# A minibinder against an ArsR-family transcriptional regulator

The target is an ArsR-family transcriptional regulator from Actinomycetota: MNNAEQLGEAAALLSAAADPIRLALLQQLADKGSSCVCDLQTQPPIPDNLLSYHLKVLRDCGLVIGERRGRWVDYSLTPDAIERLHQALPNPQTQGGEDK

The starting design is an 86-residue minibinder: RKWMERLYDYAESYSDGEVEKMEKLKRKARAILAGEITDATTITTIVEEAASILQVPATPETATDILALFVALTEFVVVLREFRRQ

Predicted structure:
């Protein structure tokens, strides 16, 4: 019924997560729970404007939340972020043919 | 704490051969999305192959979304496999 909308939403989520820098940011937020932007790090280090860009991509698709705290912004994962990512993925059914 | 591990396991469930086939189909899907392939029979075939991998029905209404999701899925799988292997 809403297949086209669901497919488009899934594509946006997967596209946002399909980047090594953004995966590293997601991992750090998963490990830390919440982090000021100043404490997020990448390997190799990237300029602040590029870091802000990647965080914006994650925020725009709803995987992270940014909350202003004075002159700082604290980032955290949206509460259902990992489940939304998993639900965007098809079941990986390699045909083993085995079931019966 | 283990939520990323589920994603890594998912990406590793695809064999190297399956990933290679997905990357070839991704290039065709991108060509359709860019307007570089316009043959209706070719587009239908590529959409049906992508929809089969995504495990969704292929319809004219969803064809563009199917291609976009397939491209995103393929890139996601490739990046996760490379990220884990570093």
């Amino acid at each position: 019924m809403n297949n086209a909308e669901q497919l488009g939403e899934a594509a946006a989520l997967l596209s946002a997560a399909a980047d090594p820098i953004r995966l590293a940011l997601l991992q750090q937020l998963a490990d830390k729970g919440s982090s000021c932007v100043c404490d997020l790090q990448t390997q190799p280090p990237i300029p602040d404007n590029l870091l802000s860009y990647h965080l914006k991509v994650l925020r725009d698709c709803g995987l992270v939340i940014g909350e202003r705290r004075g002159r700082w912004v604290d980032y955290s994962l949206t509460p259902d972020a990992i489940e939304r990512l998993h639900q965007a993925l098809p079941n990986p059914q390699t045909q083993g043919g085995e079931d019966k | 704490r283990k939520w990323m591990e589920r994603l890594y396991d998912y990406a590793e469930s695809y064999s190297d051969g399956e990933v290679e086939k997905m990357e070839k189909l991704k290039r065709k899907a991108r060509a359709i999305l860019a307007g570089e392939i316009t043959d209706a029979t070719t587009i239908t075939t590529i959409v049906e192959e992508a929809a089969s991998i995504l495990q969704v029905p292929a319809t004219p209404e969803t064809a563009t979304d199917i291609l976009a999701l397939f491209v995103a899925l393929t890139e996601f799988v490739v990046v996760l496999r490379e990220f884990r292997r570093q």

The site is largely nonpolar. The binder's fourth helix lies along the target from Ala4 and Leu7, past Leu14 and Ala18, to Leu23 and Ala24. Its first helix meets target Gln27, Ile82 and His86 and reaches the target loop running from Leu89 to Pro92. All structures and outcomes here come from comparing computed models, not from measurements.

## Around the target's proline loop

Gln55, in a binder loop, rests against target Asn91 and hydrogen-bonds to its backbone. Is Gln55Gly better than the starting design, worse, or tied?

Tied, in the prediction. Glycine keeps no steady hold on the target, which suggests that the hydrogen bond adds little, perhaps because water serves as an equally good partner. Gln55 stays.

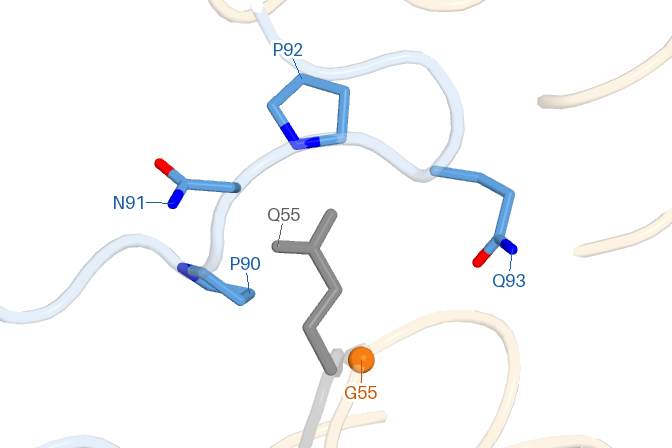
Gln55Gly, with the old residue in gray, the new in orange, and target Pro90, Asn91, Pro92 and Gln93 in blue. Each close-up shows one of several predicted models, with close polar atoms joined by dashes; only those that persist from model to model count as bonds in the text.

Ser13, on the binder's first helix, touches target Pro92. Would Ser13Ile outcompete the starting design for the target?

Plausibly not; the models look evenly matched. Isoleucine makes no lasting contact, although binder Leu54 and Gln55 now reach target Pro90 and Pro92, respectively. The added hydrophobic bulk seems to have nothing to cover, and Ser13 stays.

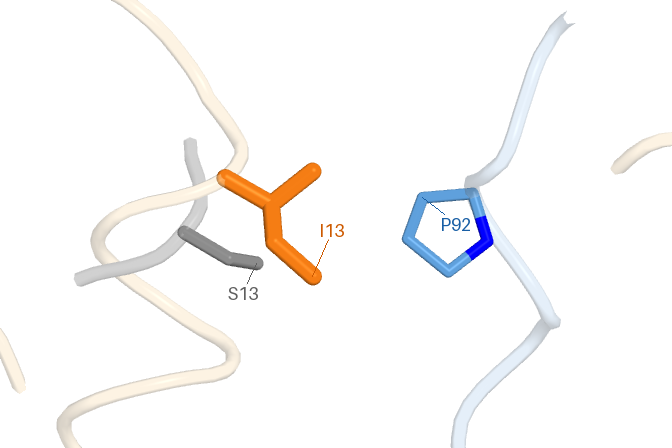
Ser13Ile beside target Pro92.

Leu73, on the binder's fourth helix, sits between target Leu14 and Pro90. What verdict describes the predicted effect of Leu73Phe on binding?

Improvement. Phenylalanine keeps target Pro90 and trades Leu14 for Leu89. Its broad, flat ring probably fits this nonpolar stretch of loop better than a branched leucine. This becomes the best design so far.

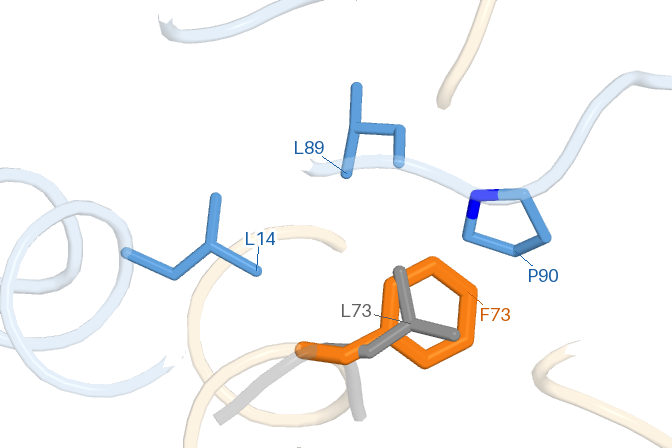
Leu73Phe among target Leu14, Leu89 and Pro90.

## Along the fourth helix and its neighbors

Earlier on the same helix, Glu61 only grazes target Ala4, and Ile66 grazes target Leu7. Does Glu61Tyr/Ile66Met come out better than the best design so far, worse, or level?

Worse, by the computed ranking. Tyr61 lies against target Asn3 and Leu7 while Met66 remains marginal. Meanwhile binder Thr62 loses target Ala4 and Leu7, and binder Asp65 loses Ala4. The ring may be displacing its neighbors, but this trial cannot separate the edits, and neither is kept.

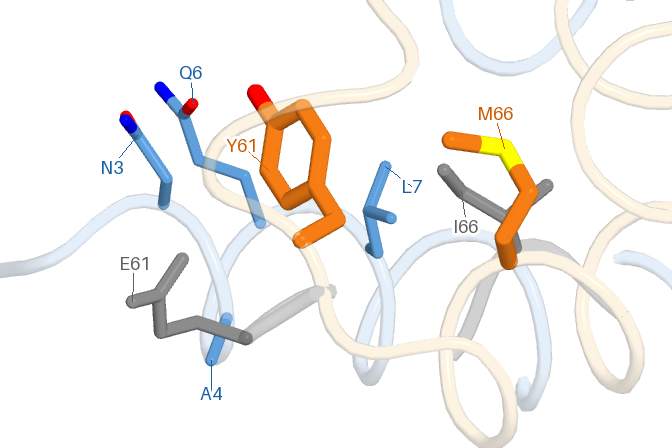
Glu61Tyr/Ile66Met near target Asn3, Ala4, Gln6 and Leu7, with the old binder laid onto the new pose.

Met4, on the binder's first helix, contacts target Gln27, and Thr62, on the fourth, contacts target Ala4 and Leu7. Would Met4Ala/Thr62Leu beat the best design so far?

Probably not; they are predicted to be about equal. Leu62 adds target Asn3 to the old contacts, while the new alanine hardly reaches Gln27. A gain may cancel a loss, or neither may matter much. The pair is set aside.

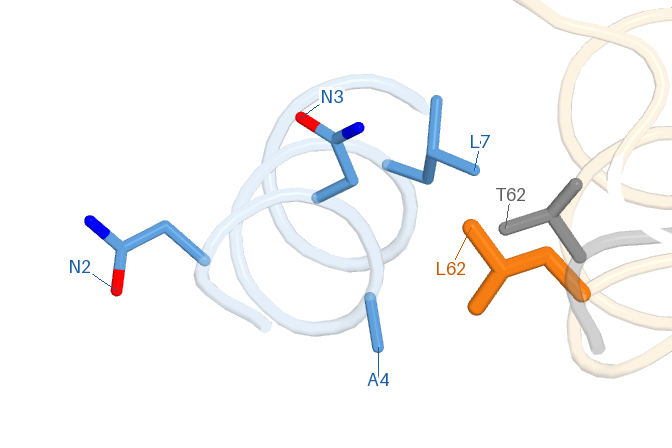
Thr62Leu beside target Asn2, Asn3, Ala4 and Leu7.

Val79, toward the far end of the fourth helix, leans on target Asp19 and Leu23. What is Val79Asn expected to bring?

Decline. Asparagine gives up those contacts and hydrogen-bonds to the backbone of target Ala18. A likely reason for the result is that an amide must shed water to sit on this surface, and the new bond does not repay that cost. Valine stays.

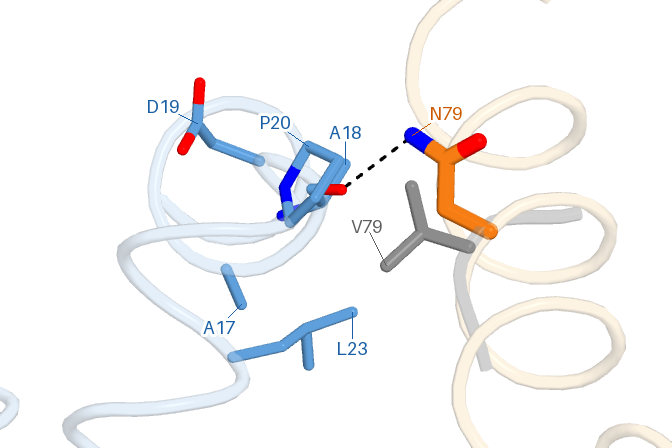
Val79Asn with target Ala17, Ala18, Asp19, Pro20 and Leu23.

Back in the binder loop, Gln55 now touches target Pro90 as well as Asn91, whose backbone it still hydrogen-bonds. Where does Gln55Thr fall: better, worse or tied?

The models call it a tie. Threonine keeps only the packing against Asn91. As with glycine, the hydrogen bond appears dispensable, but nothing is gained and Gln55 remains.

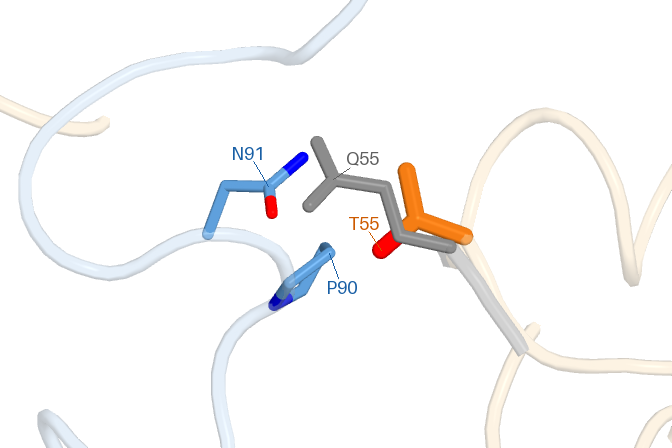
Gln55Thr next to target Pro90 and Asn91.

Binder Glu61, early in the fourth helix, still only brushes target Ala4. Would Glu61Trp outcompete the best design so far?

No, it is predicted to lose by a wide margin. Tryptophan contacts target Asn3, Ala4 and Leu7, but binder Thr62 lets go of Ala4, and the binder's own Leu7 leaves target Ile82 and Leu85. Together with the tyrosine variant, this suggests that a large ring here shifts how the partners sit together. Glu61 stays.

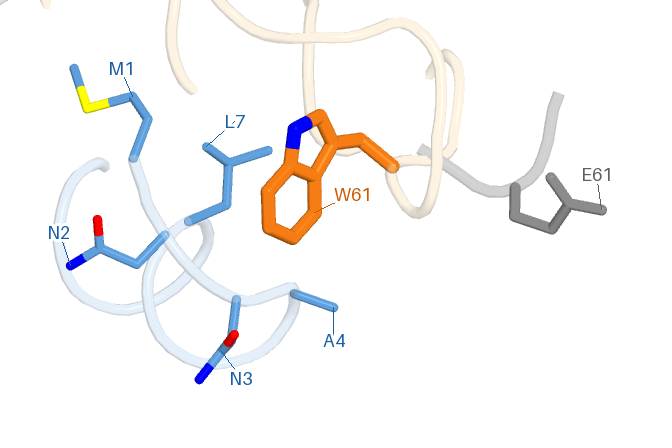
Glu61Trp near target Met1, Asn2, Asn3, Ala4 and Leu7, with the old binder laid onto the new pose.

Leu69, midway along the fourth helix, covers target Ala10 and Ala11. Which word sums up the computed effect of Leu69Gly?

Decline. Glycine scarcely reaches Ala11. Small target alanines leave room that the binder's side chain probably needs to fill, and glycine also tends to destabilize a helix. Leucine is retained.

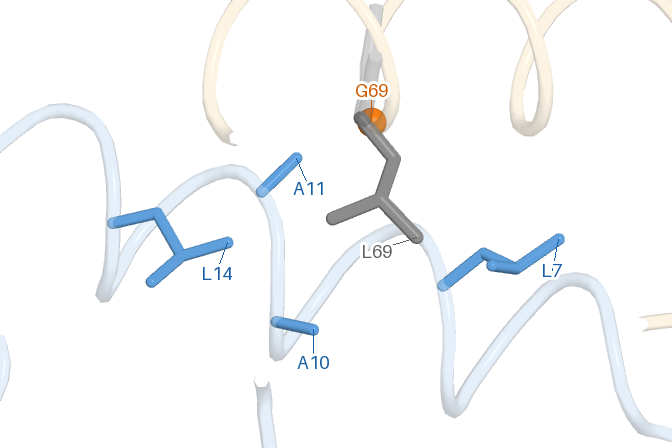
Leu69Gly opposite target Leu7, Ala10, Ala11 and Leu14.

Ile53, on the binder's third helix, skims target Pro90, while Asp65, on the fourth, lies against target Ala4 and Leu7. Is Ile53Val/Asp65Tyr better, worse or the same?

About the same, as modelled. Val53 still skims Pro90, and Tyr65 meets the residues that aspartate did. This edge of the site seems to accept quite different side chains at position 65. Neither edit is carried forward.

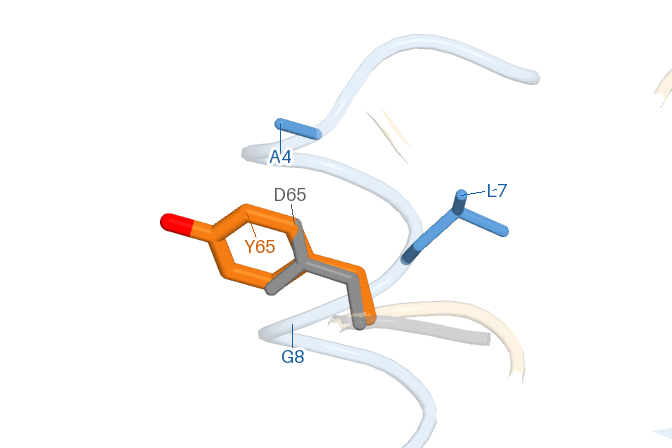
Asp65Tyr beside target Ala4, Leu7 and Gly8.

Phe76, on the fourth helix, nestles among target Leu14, Ala17, Ala18, Leu85 and Leu89. Would Phe76Asn win against the best design so far?

No, the prediction is that it would lose. Asparagine hydrogen-bonds to the backbone of target Leu14, but the ring's packing is gone. A small polar group presumably leaves this hydrophobic pocket poorly filled, so Phe76 stays.

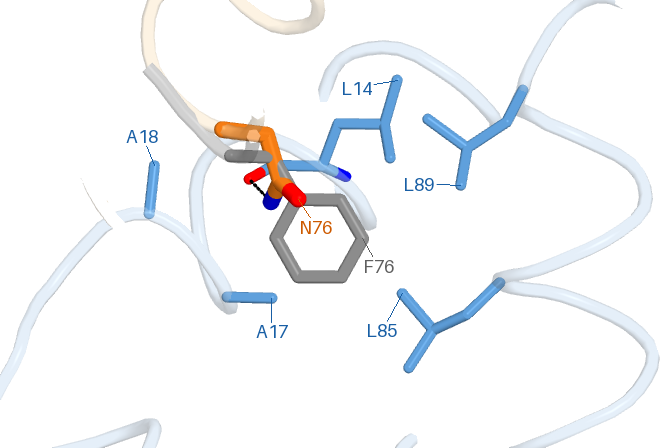
Phe76Asn among target Leu14, Ala17, Ala18, Leu85 and Leu89.

## Near the two ends of the binder chain

Trp3, at the start of the binder's first helix, touches target Ile82 in the best design so far. What does the model make of Trp3Glu?

Improvement. Glutamate also touches Ile82, and binder Val79 regains target Pro20. That contact returns in losing variants too, so the contacts do not explain the gain. Perhaps the bulky ring is awkward here, or glutamate suits the start of a helix. Glu3 joins Phe73 in the best design so far.

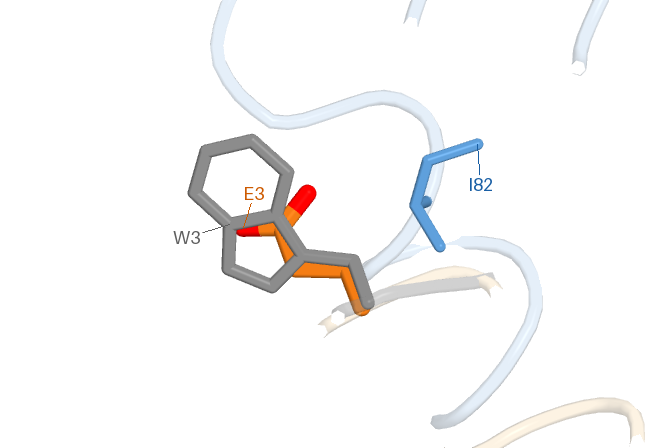
Trp3Glu against target Ile82.

Arg1, at the binder's tip, hydrogen-bonds to the backbone of target Asp31. Phe83, late in the fourth helix, lies on target Leu23, Ala24 and Gln27. Is Arg1Ser/Phe83Tyr better, worse or tied?

Better, according to the prediction. Ser1 bonds to Asp31 through its own backbone, and Tyr83 keeps the ring's partners. A hydroxyl may suit the boundary between nonpolar surface and water, but neither edit can be credited alone. Both are carried forward.

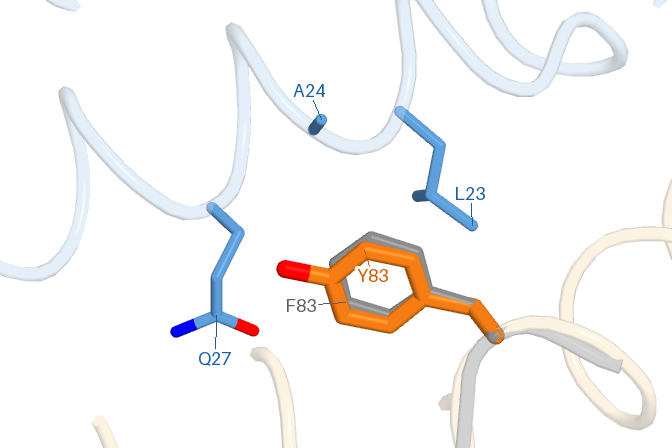
Phe83Tyr with target Leu23, Ala24 and Gln27.

## The hydrophobic pocket and its surroundings

Binder Phe76 fills the pocket between target Leu14, Ala17, Ala18, Leu85 and Leu89, and one turn along, Leu80 touches target Leu23. Would Phe76Leu/Leu80Pro outcompete the best design so far?

No, it is expected to fall behind. Leu76 misses target Leu85, and although Pro80 still meets Leu23, binder Val79 no longer does. Leucine may underfill the pocket, and proline, lacking a backbone amide hydrogen, may distort the helix. Either could be responsible, and both are dropped.

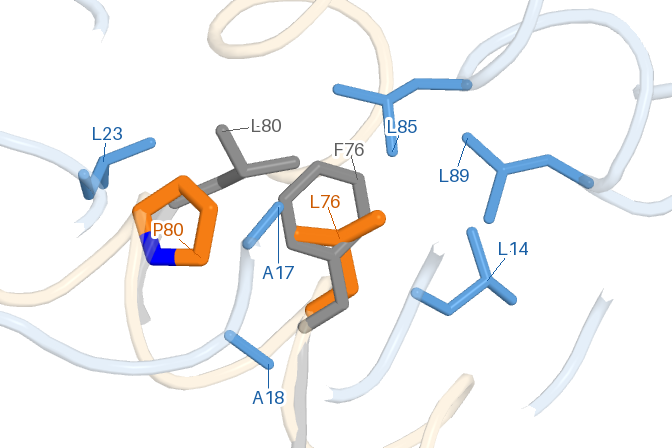
Phe76Leu/Leu80Pro with target Leu14, Ala17, Ala18, Leu23, Leu85 and Leu89.

Binder Val79 now spans target Ala18, Asp19, Pro20 and Leu23. What is the predicted consequence of Val79Ala?

None, or close to it. Alanine retains only Ala18, so valine's wider reach seems to count for little. This suggests that asparagine suffers here from its polarity or poorer helix preference more than from lost contacts. Valine remains.

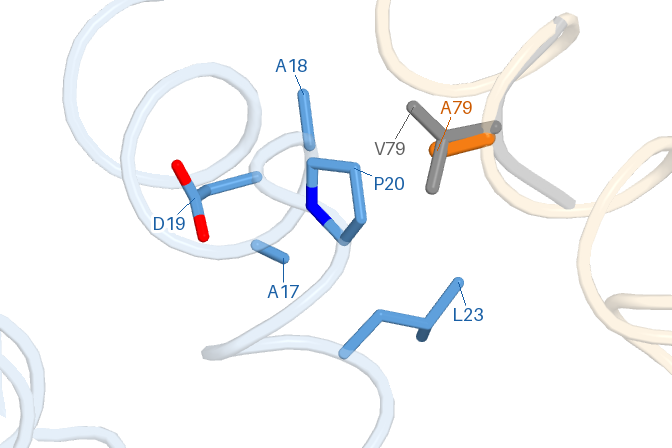
Val79Ala beside target Ala17, Ala18, Asp19, Pro20 and Leu23.

Glu75, on the fourth helix, just brushes target Ala18, next to the pocket held by binder Phe76. Should Glu75Trp/Phe76Asn be called better, worse or a tie?

Worse, in the models. Trp75 rests on target Ala18 and hydrogen-bonds to its backbone. Asn76 touches target Leu14 and Ala18 and bonds to the Leu14 backbone. Since Phe76Asn also loses alone, the missing phenylalanine is the likely cause, and a tryptophan next door does not rescue it. Neither edit is kept.

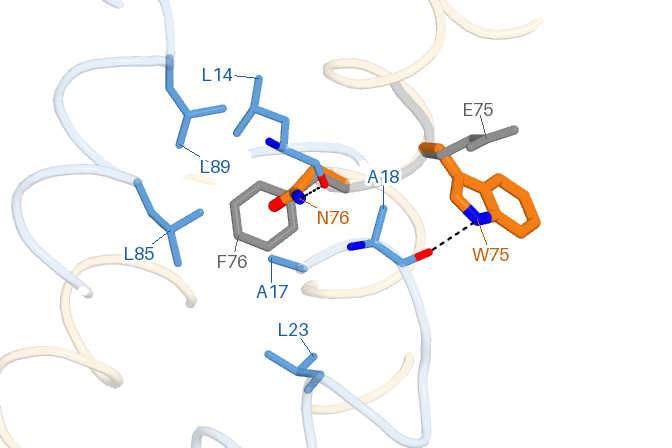
Glu75Trp/Phe76Asn with target Leu14, Ala17, Ala18, Leu23, Leu85 and Leu89.

On the binder's first helix, Glu3 touches target Ile82, while Arg6 forms a salt bridge with target Glu83 and lies against target His86. Would Glu3Pro/Arg6Glu displace the best design so far?

Plausibly not; the predictions are evenly matched. Pro3 keeps Ile82, while Glu6 loses the salt bridge and hardly meets His86. Unless the edits offset each other, neither the bridge nor the charge at position 3 seems essential. Proline is also generally easier to accommodate at a helix's start than within it. The pair is set aside.

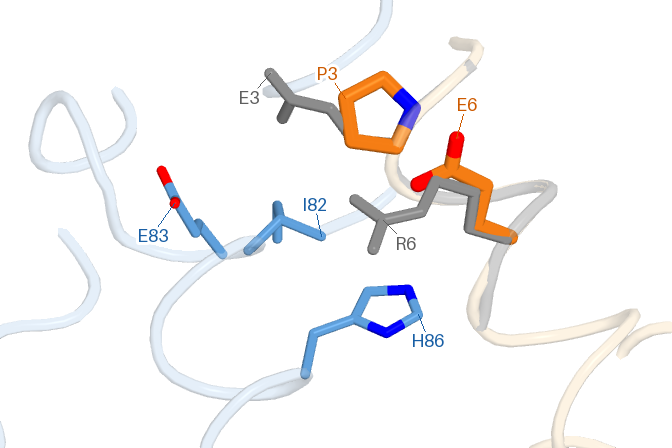
Glu3Pro/Arg6Glu near target Ile82, Glu83 and His86.

## The interface as a whole

The best design overall carries Arg1Ser/Trp3Glu/Leu73Phe/Phe83Tyr. Its interface is confidently modelled, and it is predicted to bind far better than the starting design.

Its sequence is: SKEMERLYDYAESYSDGEVEKMEKLKRKARAILAGEITDATTITTIVEEAASILQVPATPETATDILALFVAFTEFVVVLREYRRQ

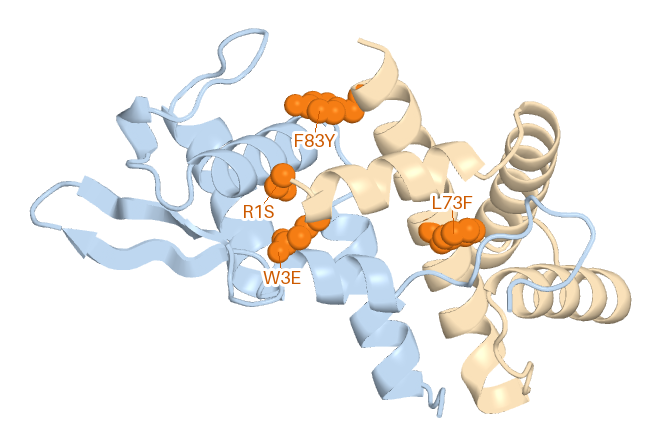
The final complex, with the target in pale blue, the binder in pale orange, and side chains that differ from the start as orange spheres.

So what does this target want from a binder? The predictions favor an intact fourth helix with a nonpolar face: Leu69 over target Ala10 and Ala11, phenylalanine at 73 against target Leu89 and Pro90, and Phe76 in the pocket beside target Leu14. At binder position 79, a small nonpolar residue is enough, either valine or alanine. Near the chain ends, they prefer glutamate to tryptophan at 3, and favor Ser1 and Tyr83 taken together.

The models are fairly indifferent to the edits at binder positions 13 and 55, and to the paired edits involving 6, 62 and 65. They argue against large aromatic residues at 61, glycine at 69, asparagine at 76 or 79, and leucine at 76 combined with proline at 80. Across the middle of this site, they favor well-fitted nonpolar side chains over polar ones that offer a hydrogen bond to the target's backbone.